The target is a Marinobacter protein annotated as argininosuccinate lyase, possibly just one domain of it. The site is a set of strands and adjoining loops, rich in aromatic and acidic side chains, and the binder is a 115-residue nanobody.

Target sequence: MFKKMLAFCSLVLLFSTTASAFDGYVEVTNNTGYDIYYLYVSNEHSDEWEEDVLGDDILADGETVRVTVRKQKSSVFDIRAEDEDGDTYTIWDLDIARRDLVLTLDHLD

Starting nanobody: QVQLQESGGGLVQAGGSLRLSCAASGSTVSGKIMTWYRQAPGKQREWVATMGNDGKTRYASSVEGRFTLSRDNAKNTVYLQMNSLKPEDTAVYYCNLSGKYGDYWGQGTQVTVSS

A model of the two together, with the target as the first chain:
Amino acid sequence: MFKKMLAFCSLVLLFSTTASAFDGYVEVTNNTGYDIYYLYVSNEHSDEWEEDVLGDDILADGETVRVTVRKQKSSVFDIRAEDEDGDTYTIWDLDIARRDLVLTLDHLD
Amino acid sequence: QVQLQESGGGLVQAGGSLRLSCAASGSTVSGKIMTWYRQAPGKQREWVATMGNDGKTRYASSVEGRFTLSRDNAKNTVYLQMNSLKPEDTAVYYCNLSGKYGDYWGQGTQVTVSS
């Protein structure tokens, strides 16, 4: 009675979906000439900007921040920065398993 | 669809105060990047203040200490409290919601500061 049910339950538990998970980091260097006030790092599969990774800090010109990500669906990310003048920088489809990011005025929106 | 409506502009004497409102529909303001810009006649649109998606606020140097962003989630509205107004603050003020795949703008509200 219970043994038959336990055998069926065990087989059902073996059907857990396996999902690839990406853990990693990207180093973002600010070479824009301005302080960066906000930095958003969002997986390509997210429909929203994720939480600002700087908190109360800034990313000053010439400085680098390491952004650590865990349990992501892929290694491809979209990045948005906002500087001290309210100007924005958007980078699409960055593979952080292969590249870091150097923000310059060429990325200005 | 997301829509933003600014209100609260008007004519005020220098040193006075106004509170601008930006009411949103089609999206919550909570957890969104909300920004105020302004544009005076013949000038480029300039950044005024940002509320980041975690609620952190930043201000342009020209308004810091005089302007304050706040949010009322129950009314789905962001406010810009403008104190110690100067004639240089005269502009149309625009509210912006930054989505990942596009921005949404209101139509603007006129602020006029007389000397």

All structures and outcomes here are computed, so any statement about binding is a prediction rather than a measurement. Numbering runs sequentially along each chain and follows no antibody scheme.

At the start, the nanobody's CDR2 lies along target Tyr37, Tyr38 and Tyr40, while CDR3 meets the target loop around Trp49. CDR1 contributes Ile33, and framework Trp47 rests against target Tyr37 and Glu84 to Gly86. Each trial modifies the best design so far, which I call the template.

The first trial is R58L/K100G. Arg58 in CDR2 lies against target Tyr37 and Tyr38. Lys100 in CDR3 forms a salt bridge with target Asp78, hydrogen bonds to Ser42 and the backbone of Asn43 and Ser46, and touches Asp47, Glu48, Trp49 and Trp92. The modelled interface deteriorates severely, and no reliable pose emerges. Removing two positive side chains from an acidic site is a plausible cause, though this trial cannot separate them.

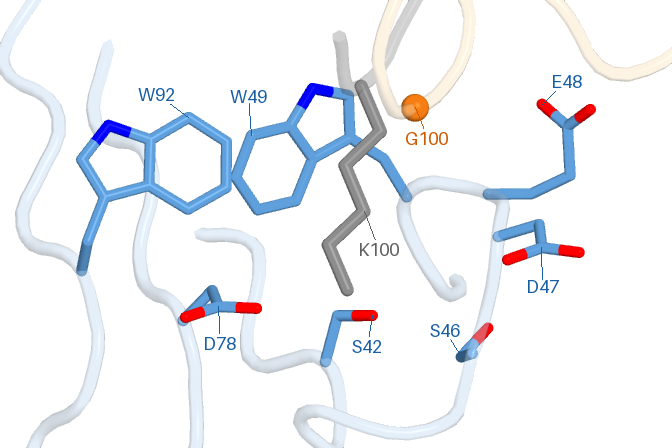
K100G laid onto the earlier pose near target Asp78, Trp49 and Trp92, with the old side chain gray, the new one orange and target residues blue. In every panel, a dashed line is a polar contact in that particular model; a bond that most other predictions lack is treated as absent in the text.

Trial 2 is K100N alone, replacing the lysine that reaches target Asp78. It underperforms badly in silico, again without a trustworthy pose. Asparagine can hydrogen bond, but it probably lacks both the reach and the charge for this pocket.

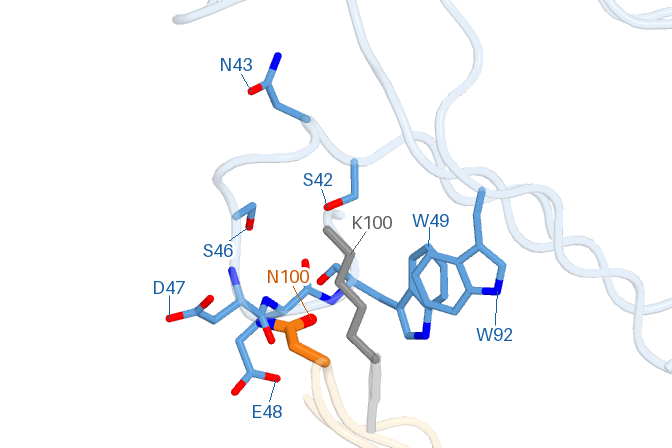
K100N superimposed on the earlier pose, with target Ser42, Asn43, Ser46 and Trp49.

In trial 3, T50M/S98A, two hydroxyls go: Thr50 in CDR2 touches target Tyr38 and hydrogen bonds to Glu82, and Ser98 in CDR3 bonds to target Arg80. The modelled interaction gets weaker. Met50 keeps the packing and a backbone bond to target Tyr38 but loses the Glu82 bond, while Ala98 only grazes target Trp49 and Arg80. Either lost bond could matter, and small gains at binder Trp47 and Asn53 do not compensate.

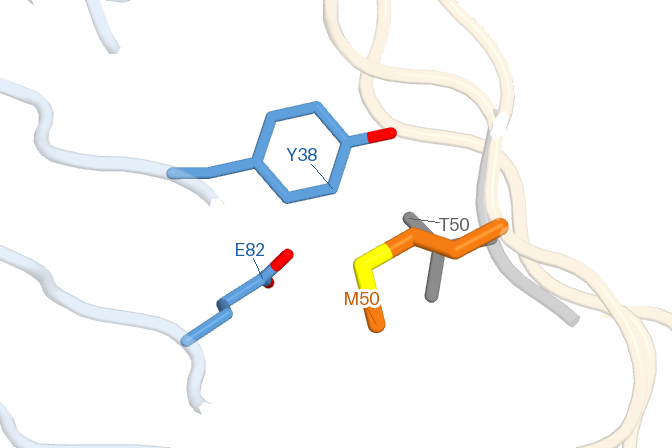
T50M beside target Tyr38 and Glu82.

Trial 4, Y101N, replaces a CDR3 ring resting against target Asp47 and Trp92. The modelled interface is essentially unchanged, and the template stays. Asn101 makes no lasting contact and binder Trp47 leaves target Tyr37, but binder Lys32 gains a salt bridge to target Glu48. The ring seems dispensable, or its loss is offset.

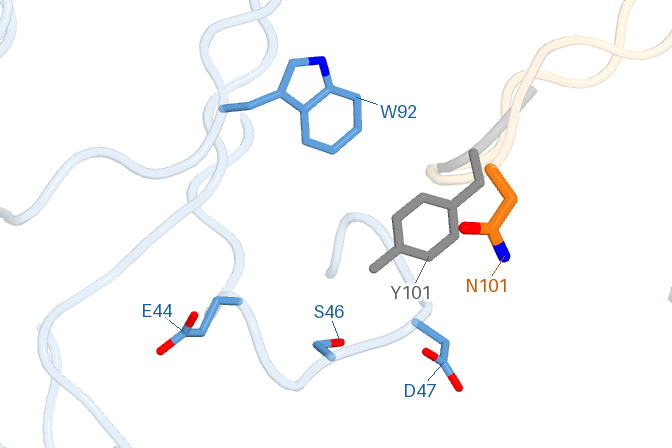
Y101N with target Glu44, Ser46, Asp47 and Trp92.

Trial 5 combines G52N/G99A. Gly52 in CDR2 just brushes target Tyr38 and Tyr40, as Gly99 in CDR3 does target Trp49. The modelled interaction gets much weaker. Asn52 now contacts target Tyr38 and bonds to Asp52, and Ala99 remains marginal, but binder Asn53 loses its packing with target Tyr40. Despite new polar contacts elsewhere, an added side chain may be pushing CDR2 out of place.

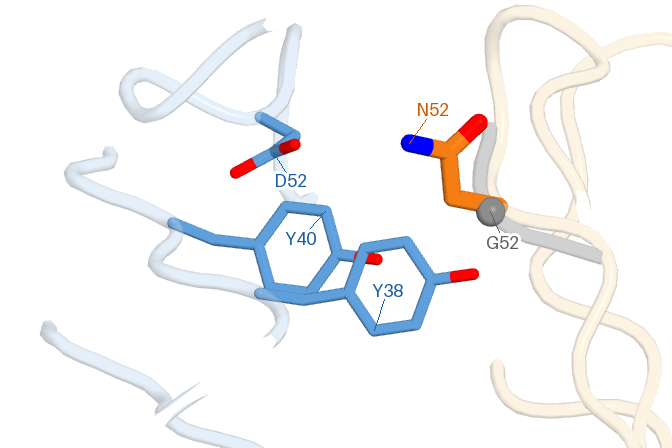
G52N among target Tyr38, Tyr40 and Asp52.

G52S/N53E, trial 6, changes that same CDR2 glycine and its neighbour Asn53, which touches target Tyr40 and bonds to the backbone of Glu50 and Asp52. The variant underperforms by a wide margin in silico and cannot be placed with confidence. Glutamate cannot donate the amide's hydrogen bonds and brings negative charge to an acidic loop, although the serine may contribute too.

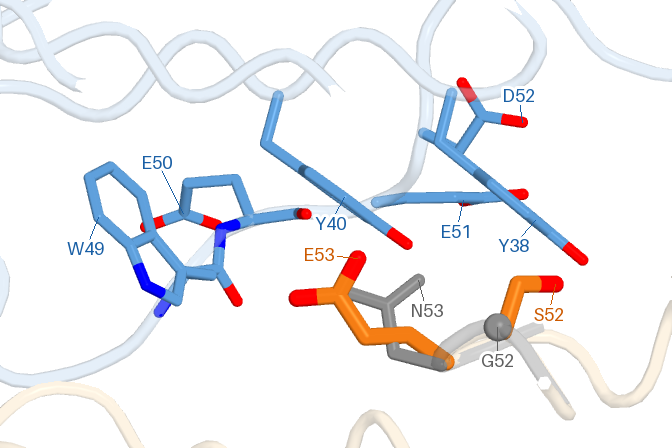
N53E and G52S laid onto the earlier pose, near target Tyr38, Tyr40 and Trp49 to Asp52.

Trial 7 is G52N/Y101F, altering the glycine beside target Tyr38 and Tyr40 and the tyrosine against target Asp47 and Trp92. The modelled interface deteriorates sharply. Phe101 keeps the same partners, and Asn52 presses against both target tyrosines. Since binder position 101 tolerated a more drastic replacement, Asn52 is the likelier culprit.

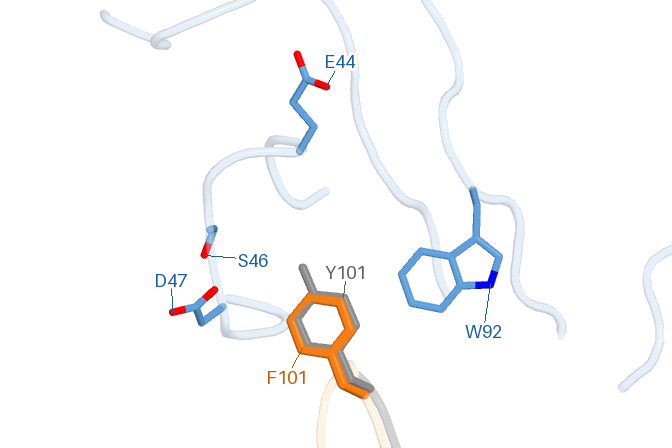
Y101F with target Ser46, Asp47 and Trp92.

Trial 8, T57W, enlarges a CDR2 residue that hardly reaches target Tyr38. The result is a far weaker modelled interaction. Tryptophan makes the same glancing contact, so the contacts do not explain the drop.

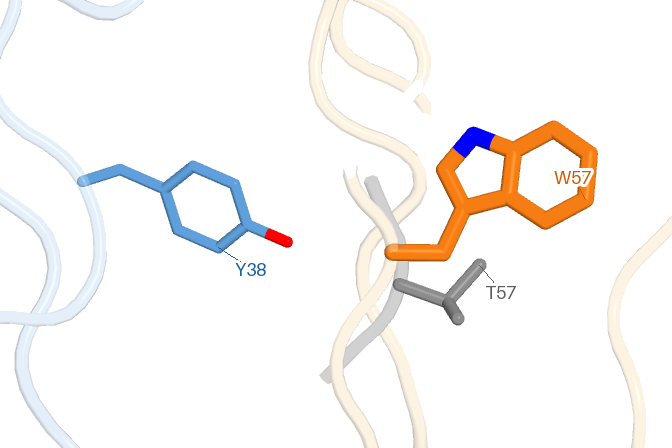
T57W near target Tyr38.

Next comes I33Y/T50V, trial 9. Ile33 in CDR1 nestles against target Tyr40, Trp49 and Arg80, and Thr50 bonds to target Glu82. In silico the pair underperforms heavily, leaving no dependable pose. Tyrosine may be too large for the isoleucine's space, and valine has threonine's shape without its hydroxyl; either could be responsible.

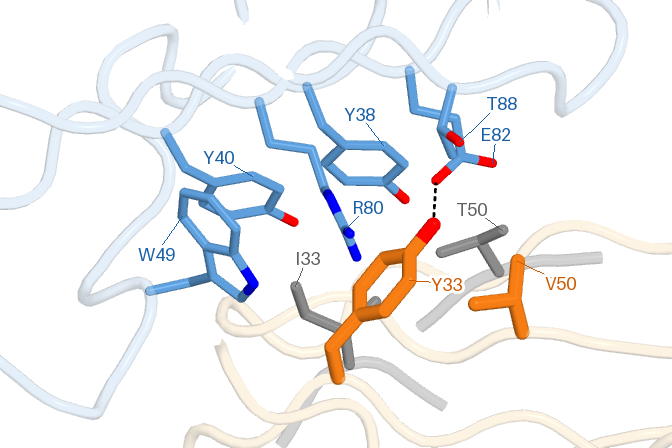
I33Y and T50V with target Tyr38, Tyr40, Trp49, Arg80 and Glu82.

Trial 10 tests G52Y by itself, where glycine skims target Tyr38 and Tyr40. The modelled interface deteriorates drastically and the pose becomes uncertain. This isolates binder position 52 and suggests that its sparse contacts reflect a lack of room.

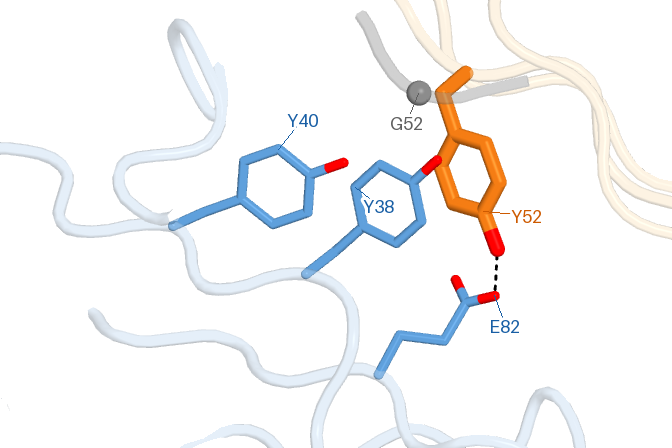
G52Y beside target Tyr38, Tyr40 and Glu82.

With K100S in trial 11, serine replaces the lysine spanning target Trp49, Trp92 and Asp78. The modelled interaction gets much weaker, with no convincing placement. Like asparagine, serine is presumably too short to fill the pocket, and it offers the aspartate no charge.

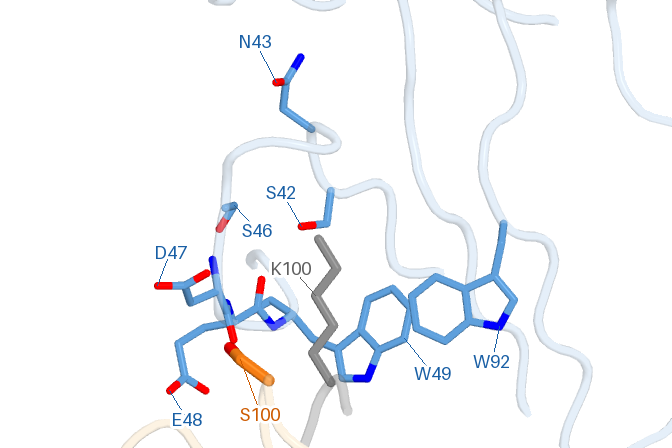
K100S superimposed on the earlier pose, with target Ser42, Asp47, Trp49 and Trp92.

Trial 12 is D103S, at a CDR3 aspartate with no persistent target contact. It outperforms the template in silico and takes its place. Ser103 makes no steady contact either, but binder Gly99 gains a backbone bond to target Trp49, while binder Ser98 loses its bond to target Arg80. The benefit looks indirect, perhaps from a resettled loop or less negative charge near an acidic surface.

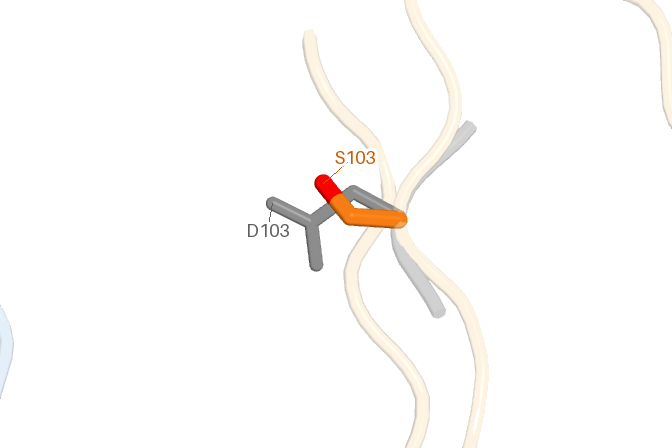
D103S, with no target residue close enough to be drawn.

Trial 13 adds T50Y to this template, replacing the threonine that sits between target Tyr38 and Glu82. The modelled interface deteriorates greatly. Tyr50 hydrogen bonds to target Tyr40 and Glu82, but the backbone bond to target Tyr38 disappears. A hydroxyl is apparently not enough when it comes on a ring bulky enough to disturb the main-chain pairing.

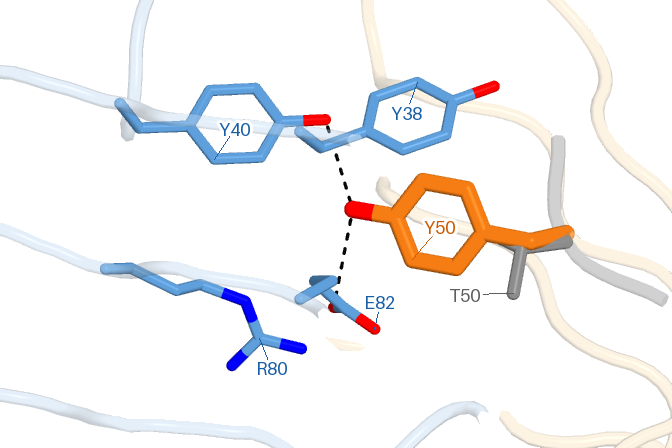
T50Y among target Tyr38, Tyr40, Arg80 and Glu82.

Trial 14 is K56V/G99E. Lys56 in CDR2 forms a salt bridge with target Asp52, bonds to the backbone of Tyr37 and Gly55, and lies against Tyr38. Gly99 has its backbone bond to target Trp49. The modelled interface improves, making this the new template. Val56 gives up the lysine's side-chain bonds but retains packing with target Tyr38 and Gly55 and a backbone bond to Tyr38. Glu99 only skims target Trp49. Meanwhile binder Arg58 gains bonds to the backbone of target Asp56 and Asp57. Valine's preference for strands may help position that arginine, but neither replacement can be credited alone.

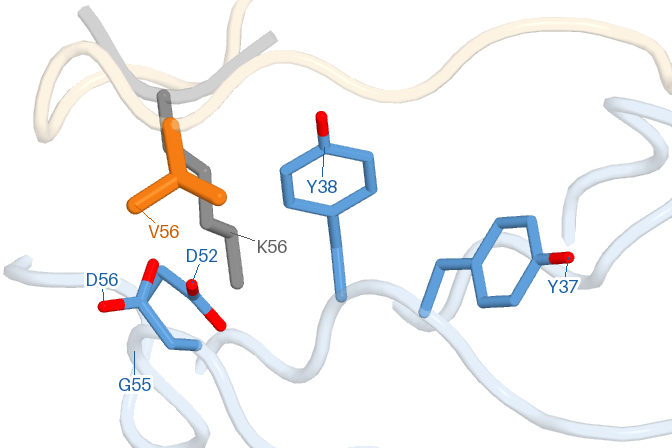
K56V with target Tyr37, Tyr38, Asp52, Gly55 and Asp56.

Trial 15, R58L, replaces that arginine, which lies along target Tyr37 and Tyr38 and now bonds to the Asp56 and Asp57 backbone. The modelled interaction becomes far weaker. Leucine keeps the tyrosine contacts and adds target Glu84, yet cannot make those side-chain bonds, and binder Trp47 loses target Tyr37. Packing alone seems a poor substitute for the charged tip.

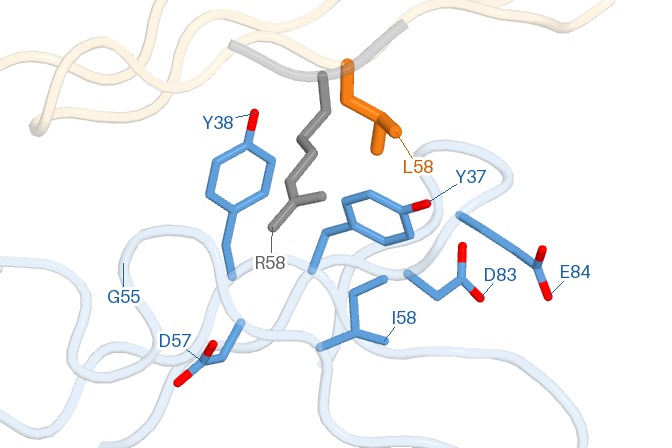
R58L near target Tyr37, Tyr38, Asp57 and Glu84.

In trial 16, T50S/R58Y, the replaced residues are the threonine bonded to target Glu82 and the arginine bonded to the target's Asp56 and Asp57 backbone. This variant underperforms in silico. Ser50 preserves the hydrogen bonds but packs less, and binder Gly52 gains a backbone bond to target Tyr38. Tyr58 touches target Tyr37, Tyr38 and Ile58 but makes none of arginine's hydrogen bonds, a likely cost that the pairing leaves unproven.

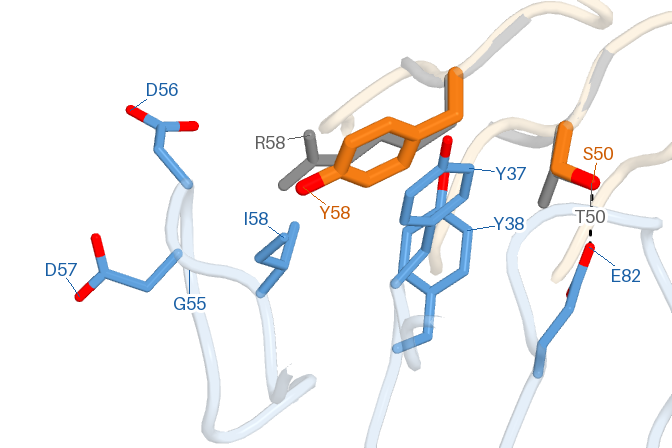
R58Y and T50S with target Tyr37, Tyr38, Asp56 to Ile58 and Glu82.

Trial 17 pairs G52S/K100M, at the glycine next to target Tyr38 and Tyr40 and the lysine bridging to target Asp78. The modelled interface deteriorates, though a pose survives. Ser52 contacts both tyrosines. Met100 still lies against target Asp47, Glu48, Trp49 and Trp92, without the salt bridge or hydrogen bonds. A long chain may preserve part of lysine's role, but the template differs from that of the earlier lysine trials, and Ser52 may share in the loss.

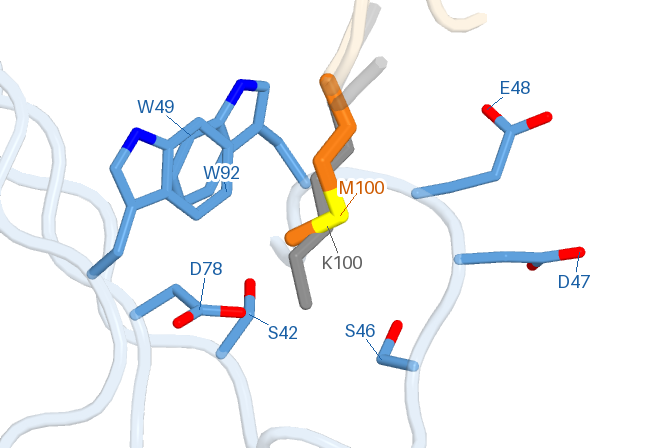
K100M among target Asp47, Glu48, Trp49, Asp78 and Trp92.

The best design overall is the template from trial 14, carrying K56V/G99E/D103S. It far outperforms the starting nanobody in silico, and its interface is predicted with confidence.

Final nanobody: QVQLQESGGGLVQAGGSLRLSCAASGSTVSGKIMTWYRQAPGKQREWVATMGNDGVTRYASSVEGRFTLSRDNAKNTVYLQMNSLKPEDTAVYYCNLSEKYGSYWGQGTQVTVSS

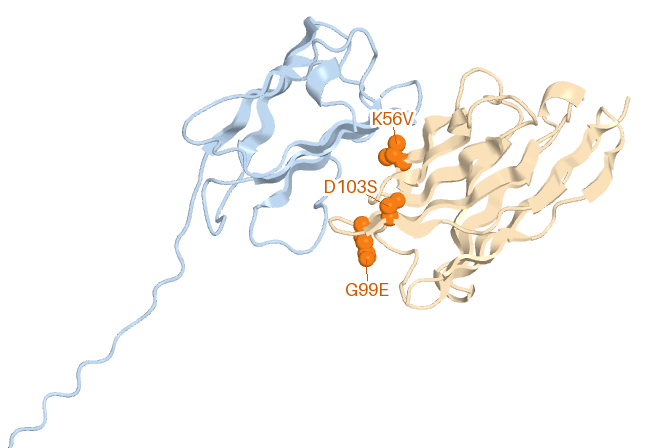
The final complex, with the target pale blue, the binder pale orange and side chains that differ from the start as orange spheres.

For this target, the predictions favor two long, positive binder side chains: Lys100, reaching past target Trp49 and Trp92 to Asp78, and Arg58, lying along target Tyr37 and Tyr38 and bonding to the adjacent loop backbone. They also favor a closely fitting CDR2, with a small hydroxyl-bearing residue at 50 for target Glu82, glycine at 52, and backbone bonds to target Tyr38. Binder Asn53, Ile33 and Trp47 complete the interface, although none was varied alone.

There is more freedom at binder position 101, position 56 can be a compact hydrophobic residue, at least alongside Glu99, and serine is preferred to aspartate at 103. The predictions argue against bulky rings at binder positions 50, 52 and 57, and against short or uncharged replacements at 58 and 100. Acid at 53 is suspect, but the favored design carries Glu99, so negative charge has to be judged position by position.